The target is a bacterial anti-sigma factor antagonist, or possibly one domain of it. Its site is largely helical, with a nonpolar patch lying between a pair of arginines and a cluster of small residues. The binder is a nanobody, and residues are numbered sequentially along each chain. All structures and effects come from computational prediction, and none has been confirmed by experiment.

Target sequence: MEVTTENENGTLIARAGGRIDGTNAAEFENAMQTAIGGTEGAVVLDCEELSYISSAGLRAILRIAKDLNRRAVKFVLCSLSDPIREVFQISGFDKIINIHANRSGAVSAVAS

Starting binder sequence: EVQLVESGGGLVQAGGSLRLSCVASGITISGYLMAWYRQPPGNERDWVATIVDVFTMYADSVKGRFTVSRDNAKNTLYLQMNSLEPEDTATYYCWDMKHNIWGQGTLVTVSS

Co-folded model of the target and the binder:
């Protein structure tokens, strides 16, 4: 599991790769919080390289979303593979967190 | 063998309340992501509520009226439904993310 970051015109792009499960969900959450820091701009979590997510991983994403909402920071996901998108759909997460097909759509959505 | 059994459905007048139960066997439900869905007559299953650890999420149509909870000692997931409306008429299902299993459902009918 790896988290990398870049800044696109004031928007933080975090890319999550590999697997997020009970063994590394806390590490993932900590890496995200470190990258987010005190950002005032939006946050996009790019899931193009994400191959698996467990209940623990979904819990970590929910904590991040609630924290960013509390700070009035926009948070969206993008580029879910079909298996991961199905998990988000079945669990109801797609009704709570905005998910876009690709990075460009996600960045456009939070810029407005 | 992992099994989910819903109960508590029935006929209730609009404005009434019901509490649905989903008893799990073969797993311990604490810590796992679980959800309630409903299928209105002649329609597809709609997401109702999700619980993961202490976090809960609700569809907009039921927030403020429905409460999902669990009792670890009884290995049971609950859905408390208040201020019921005819539009809540559906077969209600519980779902376990880890094993991707559904119960057989319990019918709720809300009369006007």
């Amino acid at each position: 599991m790896e988290v990398t970051t870049e800044n696109e015109n004031g928007t933080l792009i975090a890319r999550a790769g590999g697997r997020i499960d009970g063994t590394n969900a806390a590490e993932f959450e900590n890496a995200m919080q470190t990258a987010i820091g005190g950002t005032e701009g939006a946050v996009v979590l790019d899931c193009e390289e994400l191959s698996y997510i467990s209940s623990a991983g979904l819990r970590a994403i929910l904590r991040i979303a609630k924290d960013l909402n509390r700070r009035a920071v926009k948070f969206v996901l993008c580029s879910l593979s079909d298996p991961i998108r199905e998990v988000f759909q079945i669990s109801g997460f797609d009704k709570i967190i905005n998910i876009h097909a690709n990075r460009s759509g996600a960045v456009s959505a939070v810029a407005s | 063998e992992v099994q989910l059994v819903e109960s508590g459905g029935g006929l209730v007048q609009a404005g009434g309340s019901l509490r649905l139960s989903c008893v799990a066997s073969g797993i311990t439900i604490s810590g796992y992501l679980m959800a309630w869905y409903r299928q209105p007559p002649g329609n597809e299953r709609d997401w109702v509520a999700t619980i993961v650890d202490v976090f809960t999420m609700y569809a907009d149509s039921v927030k403020g009226r429905f409460t999902v909870s669990r009792d670890n000692a009884k290995n049971t997931l609950y859905l408390q439904m208040n201020s019921l409306e005819p539009e809540d008429t559906a077969t209600y299902y519980c779902w376990d993310m880890k094993h991707n299993i559904w119960g057989q459902g319990t019918l709720v009918t809300v009369s006007s």

Each variant is built on and compared with the baseline, the best design up to that point.

## Thr50Pro and Tyr58Lys

Owing to Thr50Pro and Tyr58Lys in CDR2, the complex is predicted to weaken greatly. In the baseline, Thr50 hydrogen-bonds to the backbone of target Ser91, while Tyr58 only grazes target Ile96. The variant cannot be placed reliably on the target. Proline lacks the bonding hydroxyl, but this pairing cannot separate the two effects.

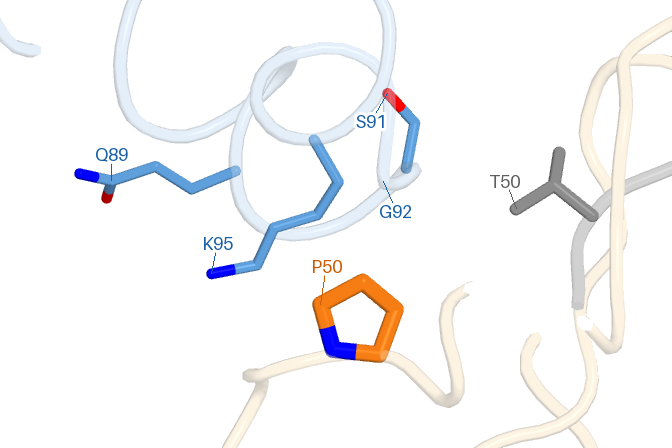
Thr50Pro laid onto the baseline pose near target Gln89, Ser91, Gly92 and Lys95, with the old side chain gray, the new one orange and target residues blue. Here and below, any dashes link polar atoms that lie close in one sampled model; a bond that most other predictions lack is treated as absent in the text.

## Val54Glu

The Val54Glu variant shows improved predicted binding. Val54 in CDR2 has no stable contact, whereas glutamate forms a salt bridge with target Arg63, and binder Asp53 gains one with target Arg59. Charge complementarity probably explains the gain, and Glu54 joins the baseline.

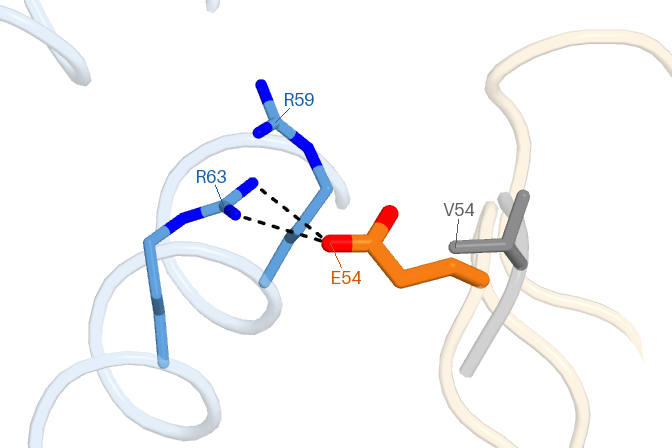
Val54Glu with target Arg59 and Arg63.

## Tyr32Leu

Carrying Tyr32Leu in CDR1, the binder is expected to bind much like the baseline. A marginal contact with target Ser55 disappears, as does the backbone hydrogen bond from binder Leu33 to that serine. Neither appears essential here, and Tyr32 stays.

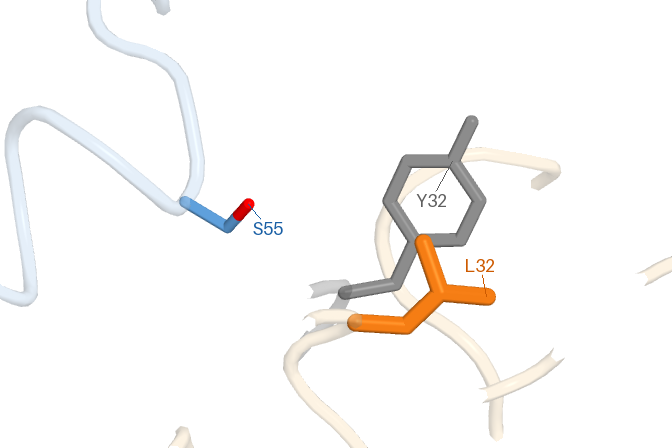
Tyr32Leu with target Ser55.

## Val52Arg

When introduced into CDR2, Val52Arg severely impairs predicted binding. Val52 lightly touches target Ser55, Arg59 and Leu62, and the variant has no dependable pose. A long, positive side chain may be crowded here and repelled by Arg59.

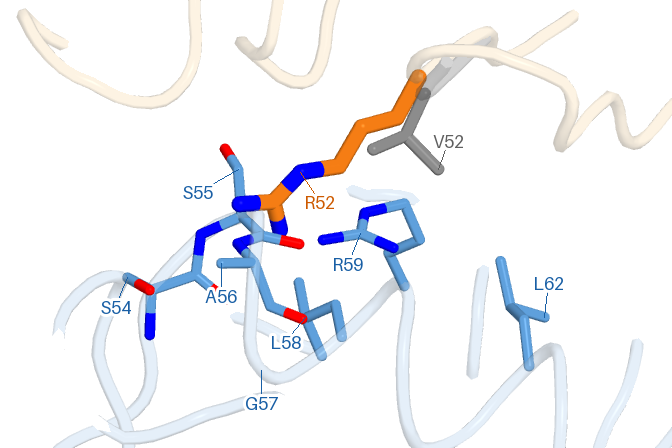
Val52Arg laid onto the baseline pose near target Ser55, Arg59 and Leu62.

## Leu33Tyr

Against the baseline, the Leu33Tyr variant ranks far lower for predicted binding. Leu33 in CDR1 rests against target Ser91 and hydrogen-bonds through its backbone to target Ser55. With tyrosine the binding position becomes uncertain, perhaps because the larger ring is awkward to accommodate.

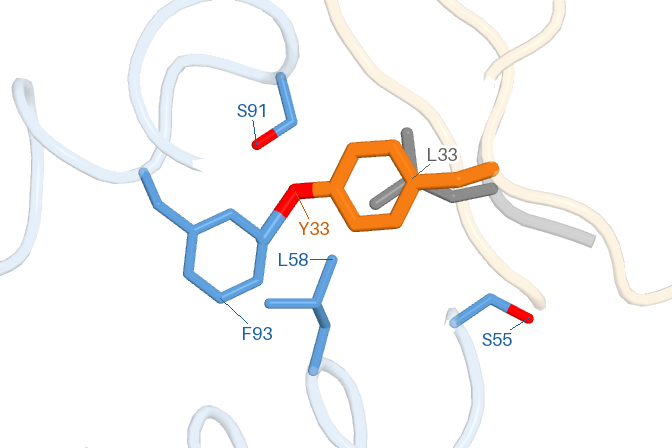
Leu33Tyr with target Ser55, Leu58, Ser91 and Phe93.

## Thr50Val

If we introduce Thr50Val, the model gives much looser binding and no settled pose. Valine has nearly the shape of threonine but cannot hydrogen-bond to the backbone of target Ser91, which suggests that the hydroxyl itself matters.

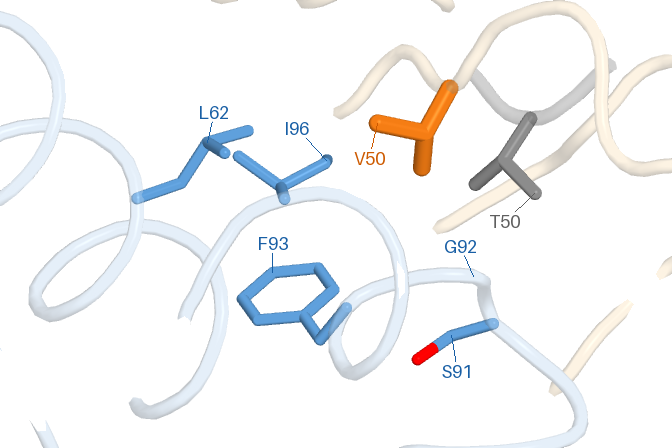
Thr50Val with target Ser91, Gly92, Phe93 and Ile96.

## Leu33Gln

Owing to Leu33Gln, the modelled complex weakens sharply. No trustworthy arrangement replaces the contacts of leucine with target Ser55 and Ser91. A polar amide probably suits the nearby target Leu58 and Phe93 poorly.

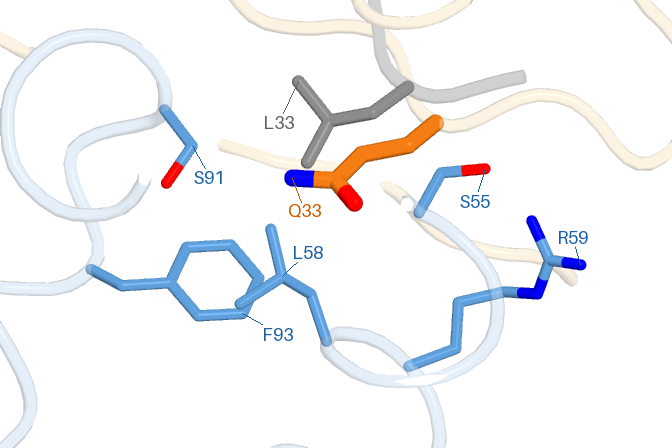
Leu33Gln with target Ser55, Leu58, Ser91 and Phe93.

## Val52Thr

The Val52Thr variant shows greatly reduced predicted binding and cannot be docked with confidence. Threonine preserves the size of valine, so crowding is an unlikely cause. The position may need a nonpolar group beside target Leu62, although the light contacts of valine hardly explain so large an effect.

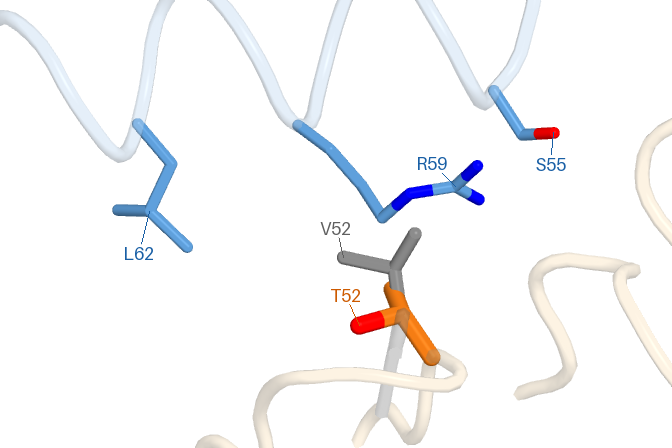
Val52Thr with target Ser55, Arg59 and Leu62.

## Met97Gln

Carrying Met97Gln in CDR3, the binder is predicted to bind worse than the baseline. Methionine lies against target Ser54, Leu58 and Val87, while glutamine trades that packing for a hydrogen bond to target Ser55. The bond apparently does not repay the lost hydrophobic contact.

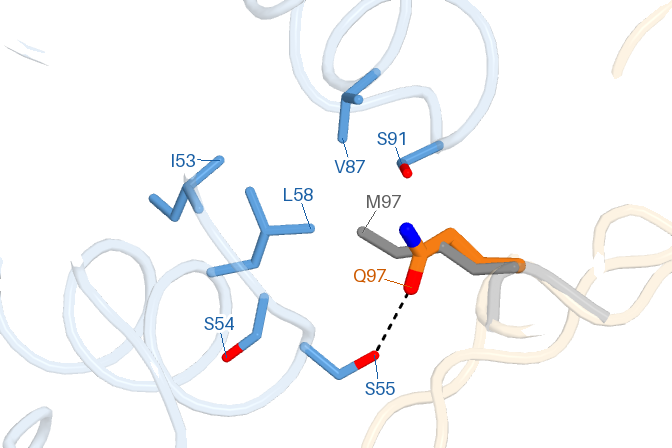
Met97Gln with target Ser54, Ser55, Leu58 and Val87.

## Val52Gln

When placed in this binder, Val52Gln strongly impairs computed binding, and the pose is unresolved. Arginine, threonine and glutamine differ in size and charge, but all are more polar than valine. Together they suggest that the space by target Ser55, Arg59 and Leu62 prefers a nonpolar residue.

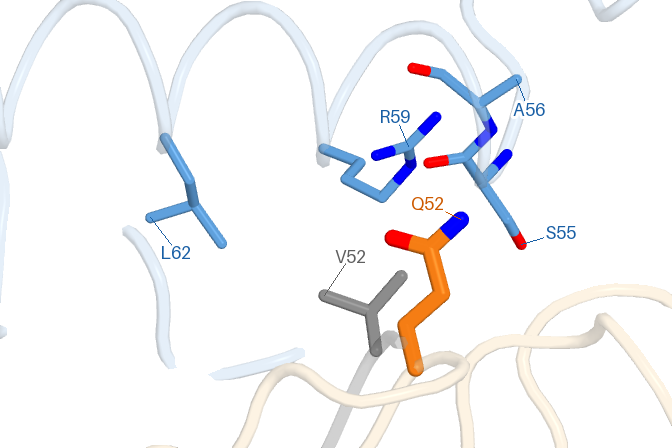
Val52Gln with target Ser55, Ala56, Arg59 and Leu62.

## Lys98Glu

Compared with the baseline, the Lys98Glu variant ranks higher for predicted binding. Lys98 in CDR3 makes no lasting contact. Glutamate packs against target Ser54 and hydrogen-bonds to both the side chain and backbone of target Ser55, while binder Gly31 gains a backbone hydrogen bond to target Arg59. A carboxylate probably suits the exposed donors at the start of this helix. Glu98 is carried forward.

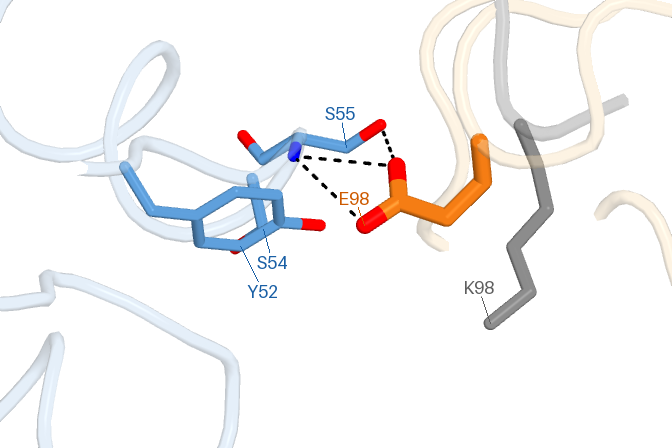
Lys98Glu with target Tyr52, Ser54 and Ser55.

## Thr50Pro

If we introduce Thr50Pro alone, we see far looser predicted binding. Proline contacts target Phe93 but gives up the hydrogen bond to the target Ser91 backbone. Binder Tyr37 also loses its packing with target Ile90, and binder Glu98 with target Ser54. As with valine, the missing hydroxyl is a likely cause.

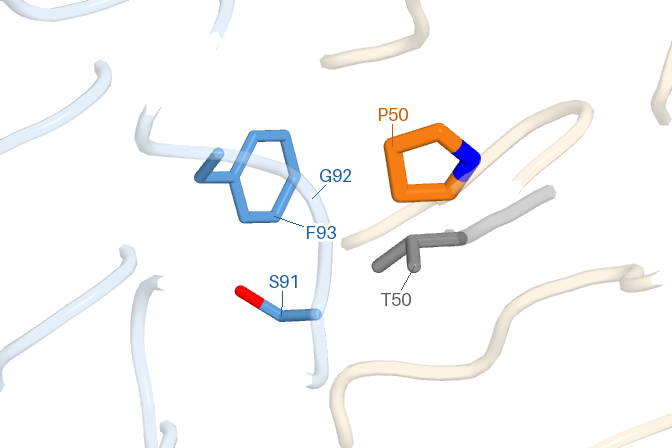
Thr50Pro with target Ser91, Gly92 and Phe93.

## Leu33Tyr and Glu54Pro

Owing to Leu33Tyr and Glu54Pro together, the complex is expected to weaken. On this baseline tyrosine does find a place, packing against target Ser55, Leu58, Ser91 and Phe93 and hydrogen-bonding to the Ser91 backbone. Proline, however, gives up the salt bridge to target Arg63. Binder Asp53 exchanges its salt bridge and packing with target Arg59 for a backbone hydrogen bond, and binder Met57 leaves Phe93. These losses may outweigh the added contacts, but neither replacement can be singled out.

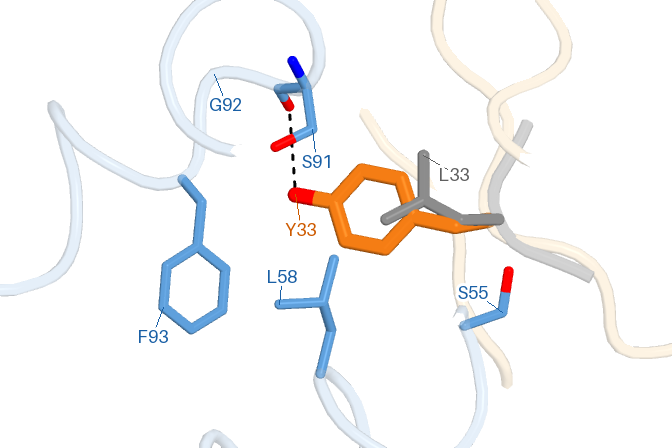
Leu33Tyr with target Ser55, Leu58, Ser91 and Phe93.

## Asp53Ser

The Asp53Ser variant shows essentially unchanged predicted binding. Serine in CDR2 still packs against target Arg59 but forfeits the salt bridges to Arg59 and Arg63. This charge seems dispensable, possibly because binder Glu54 supplies another next door. The baseline keeps Asp53.

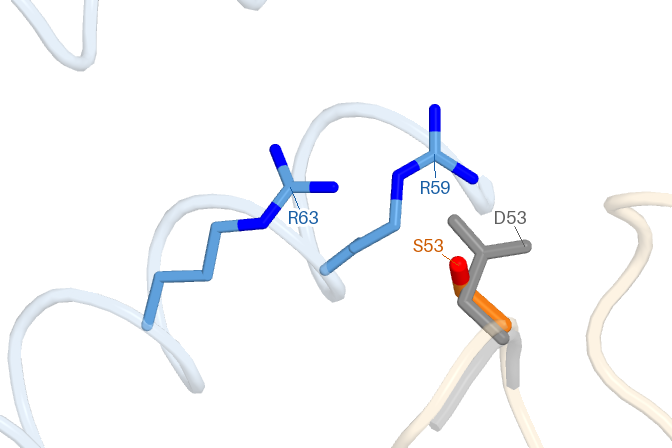
Asp53Ser with target Arg59 and Arg63.

## Tyr32His

Carrying Tyr32His, the binder is predicted to bind far better than the baseline. Histidine, like tyrosine, only brushes target Ser55. Binder Gly31 even loses its hydrogen bond to target Arg59, and binder Glu98 its packing with target Ser54. The contacts do not explain the gain, which leucine at this position did not deliver. His32 enters the baseline.

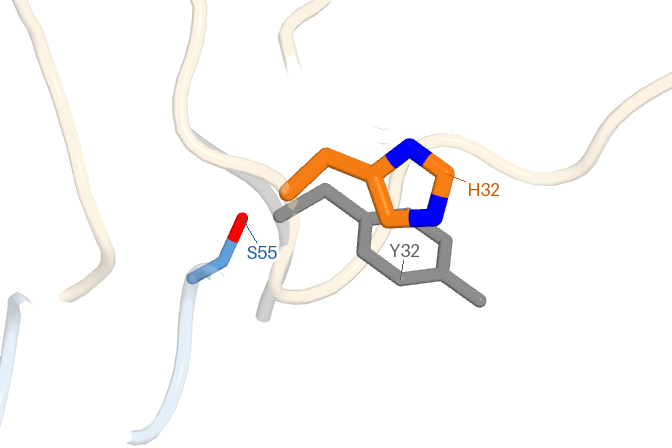
Tyr32His with target Ser55.

## Phe55Tyr

When introduced into CDR2, Phe55Tyr has no clear effect on predicted binding. Both rings lie against target Arg59, Leu62, Arg63 and Lys66, and tyrosine adds a hydrogen bond to Arg63. That bond may offer little over bonding to water, and Phe55 is retained.

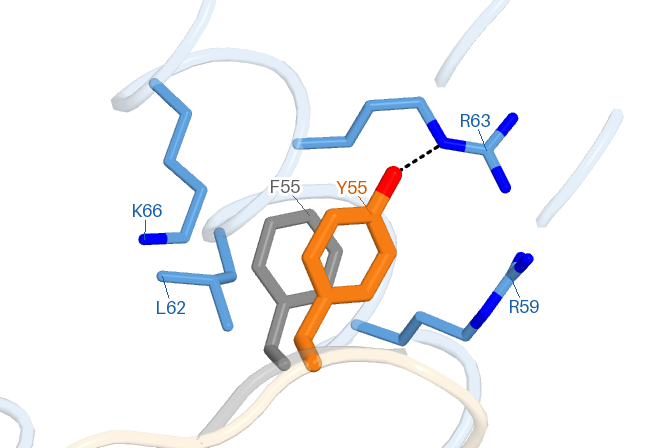
Phe55Tyr with target Arg59, Leu62, Arg63 and Lys66.

## Leu33Glu

Set against the baseline, the Leu33Glu variant ranks far lower for computed binding. Leucine now packs against target Ser55, Leu58, Ser91 and Phe93. Glutamate keeps the backbone bond to Ser55 and adds a hydrogen bond to Ser91, but of that packing only the Ser91 contact remains. Binder Thr50 and Trp95 also lose packing with Ser91, and binder Trp102 with target Ile90. Burying a charge in this greasy patch is probably costly, consistent with the glutamine result.

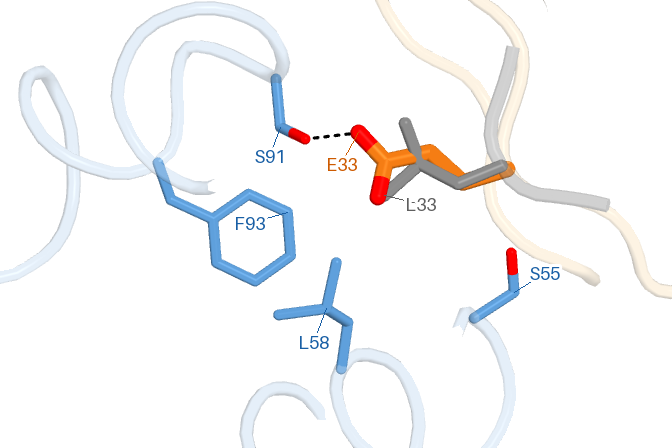
Leu33Glu with target Ser55, Leu58, Ser91 and Phe93.

## Ala35Thr

If we introduce Ala35Thr in CDR1, predicted binding holds steady. Alanine skims target Ile90, and threonine skims both Ile90 and Ser91. Binder Trp47 gains packing and a backbone-directed hydrogen bond with target Ser91, while binder Trp95 loses its packing there. The shifts may cancel, and Ala35 stays.

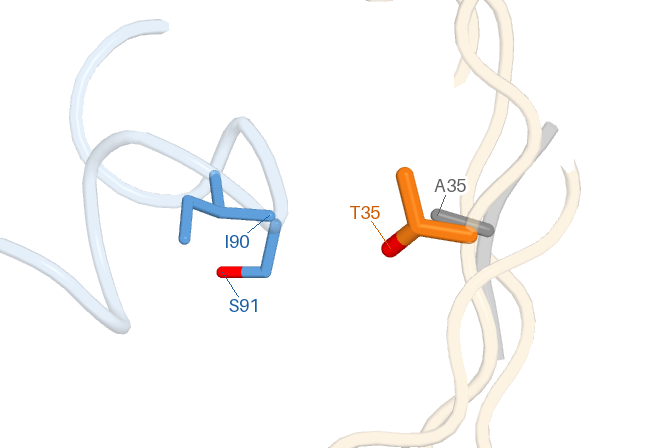
Ala35Thr with target Ile90 and Ser91.

## Gly31Lys and Asp53Phe

Owing to Gly31Lys in CDR1 and Asp53Phe in CDR2, the complex is predicted to strengthen. Lysine, like glycine, has only glancing contact with target Ser55. Phenylalanine gives up a salt bridge to target Arg59 but spreads across target Ser55, Ala56 and Arg59. Binder Glu54 takes over that salt bridge, and binder Glu98 gains a hydrogen bond to target Tyr52. The broader packing is a plausible cause, though neither replacement is tested alone. Both are kept.

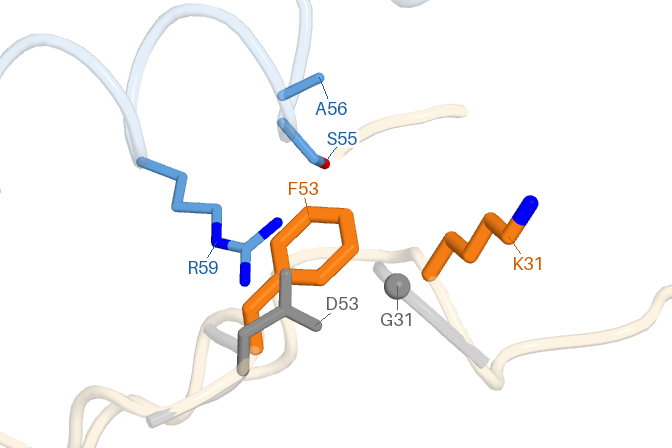
Asp53Phe and Gly31Lys with target Ser55, Ala56 and Arg59.

## The final design

The best design combines Gly31Lys, Tyr32His, Asp53Phe, Val54Glu and Lys98Glu. It ranks far above the starting binder for predicted binding, and its interface is modelled with confidence.

Final binder sequence: EVQLVESGGGLVQAGGSLRLSCVASGITISKHLMAWYRQPPGNERDWVATIVFEFTMYADSVKGRFTVSRDNAKNTLYLQMNSLEPEDTATYYCWDMEHNIWGQGTLVTVSS

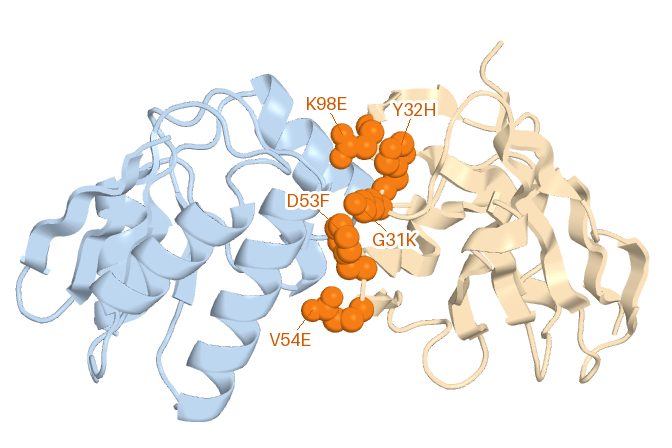
The whole final complex, with the target pale blue, the binder pale orange and the side chains that differ from the start as orange spheres.

## What the target asks of a binder

The predictions favor a nonpolar centre. Binder Leu33, Val52 and Met97 cover the surface around target Ser55, Leu58, Val87 and Phe93, and every replacement tried at these positions lowers predicted binding. Binder position 50 favors threonine, probably for its hydrogen bond to the target Ser91 backbone. Binder Tyr37, Trp47, Met57, Trp95 and Trp102 complete the packing from target Ile90 to Ile96, although their individual contributions are untested.

Around this centre, the predictions favor glutamate at binder position 54, facing target Arg59 and Arg63, and at 98, facing target Tyr52 and Ser55. Either phenylalanine or tyrosine serves at binder position 55. Position 53 needs no charge, and phenylalanine there is favored together with Lys31. Histidine is strongly favored at 32, for reasons the contacts do not reveal.

The changes to avoid are polar or charged side chains at binder positions 33, 52 and 97, tyrosine at 33, and loss of the hydroxyl at 50. In these models, a new hydrogen bond does not make up for lost packing in the nonpolar centre.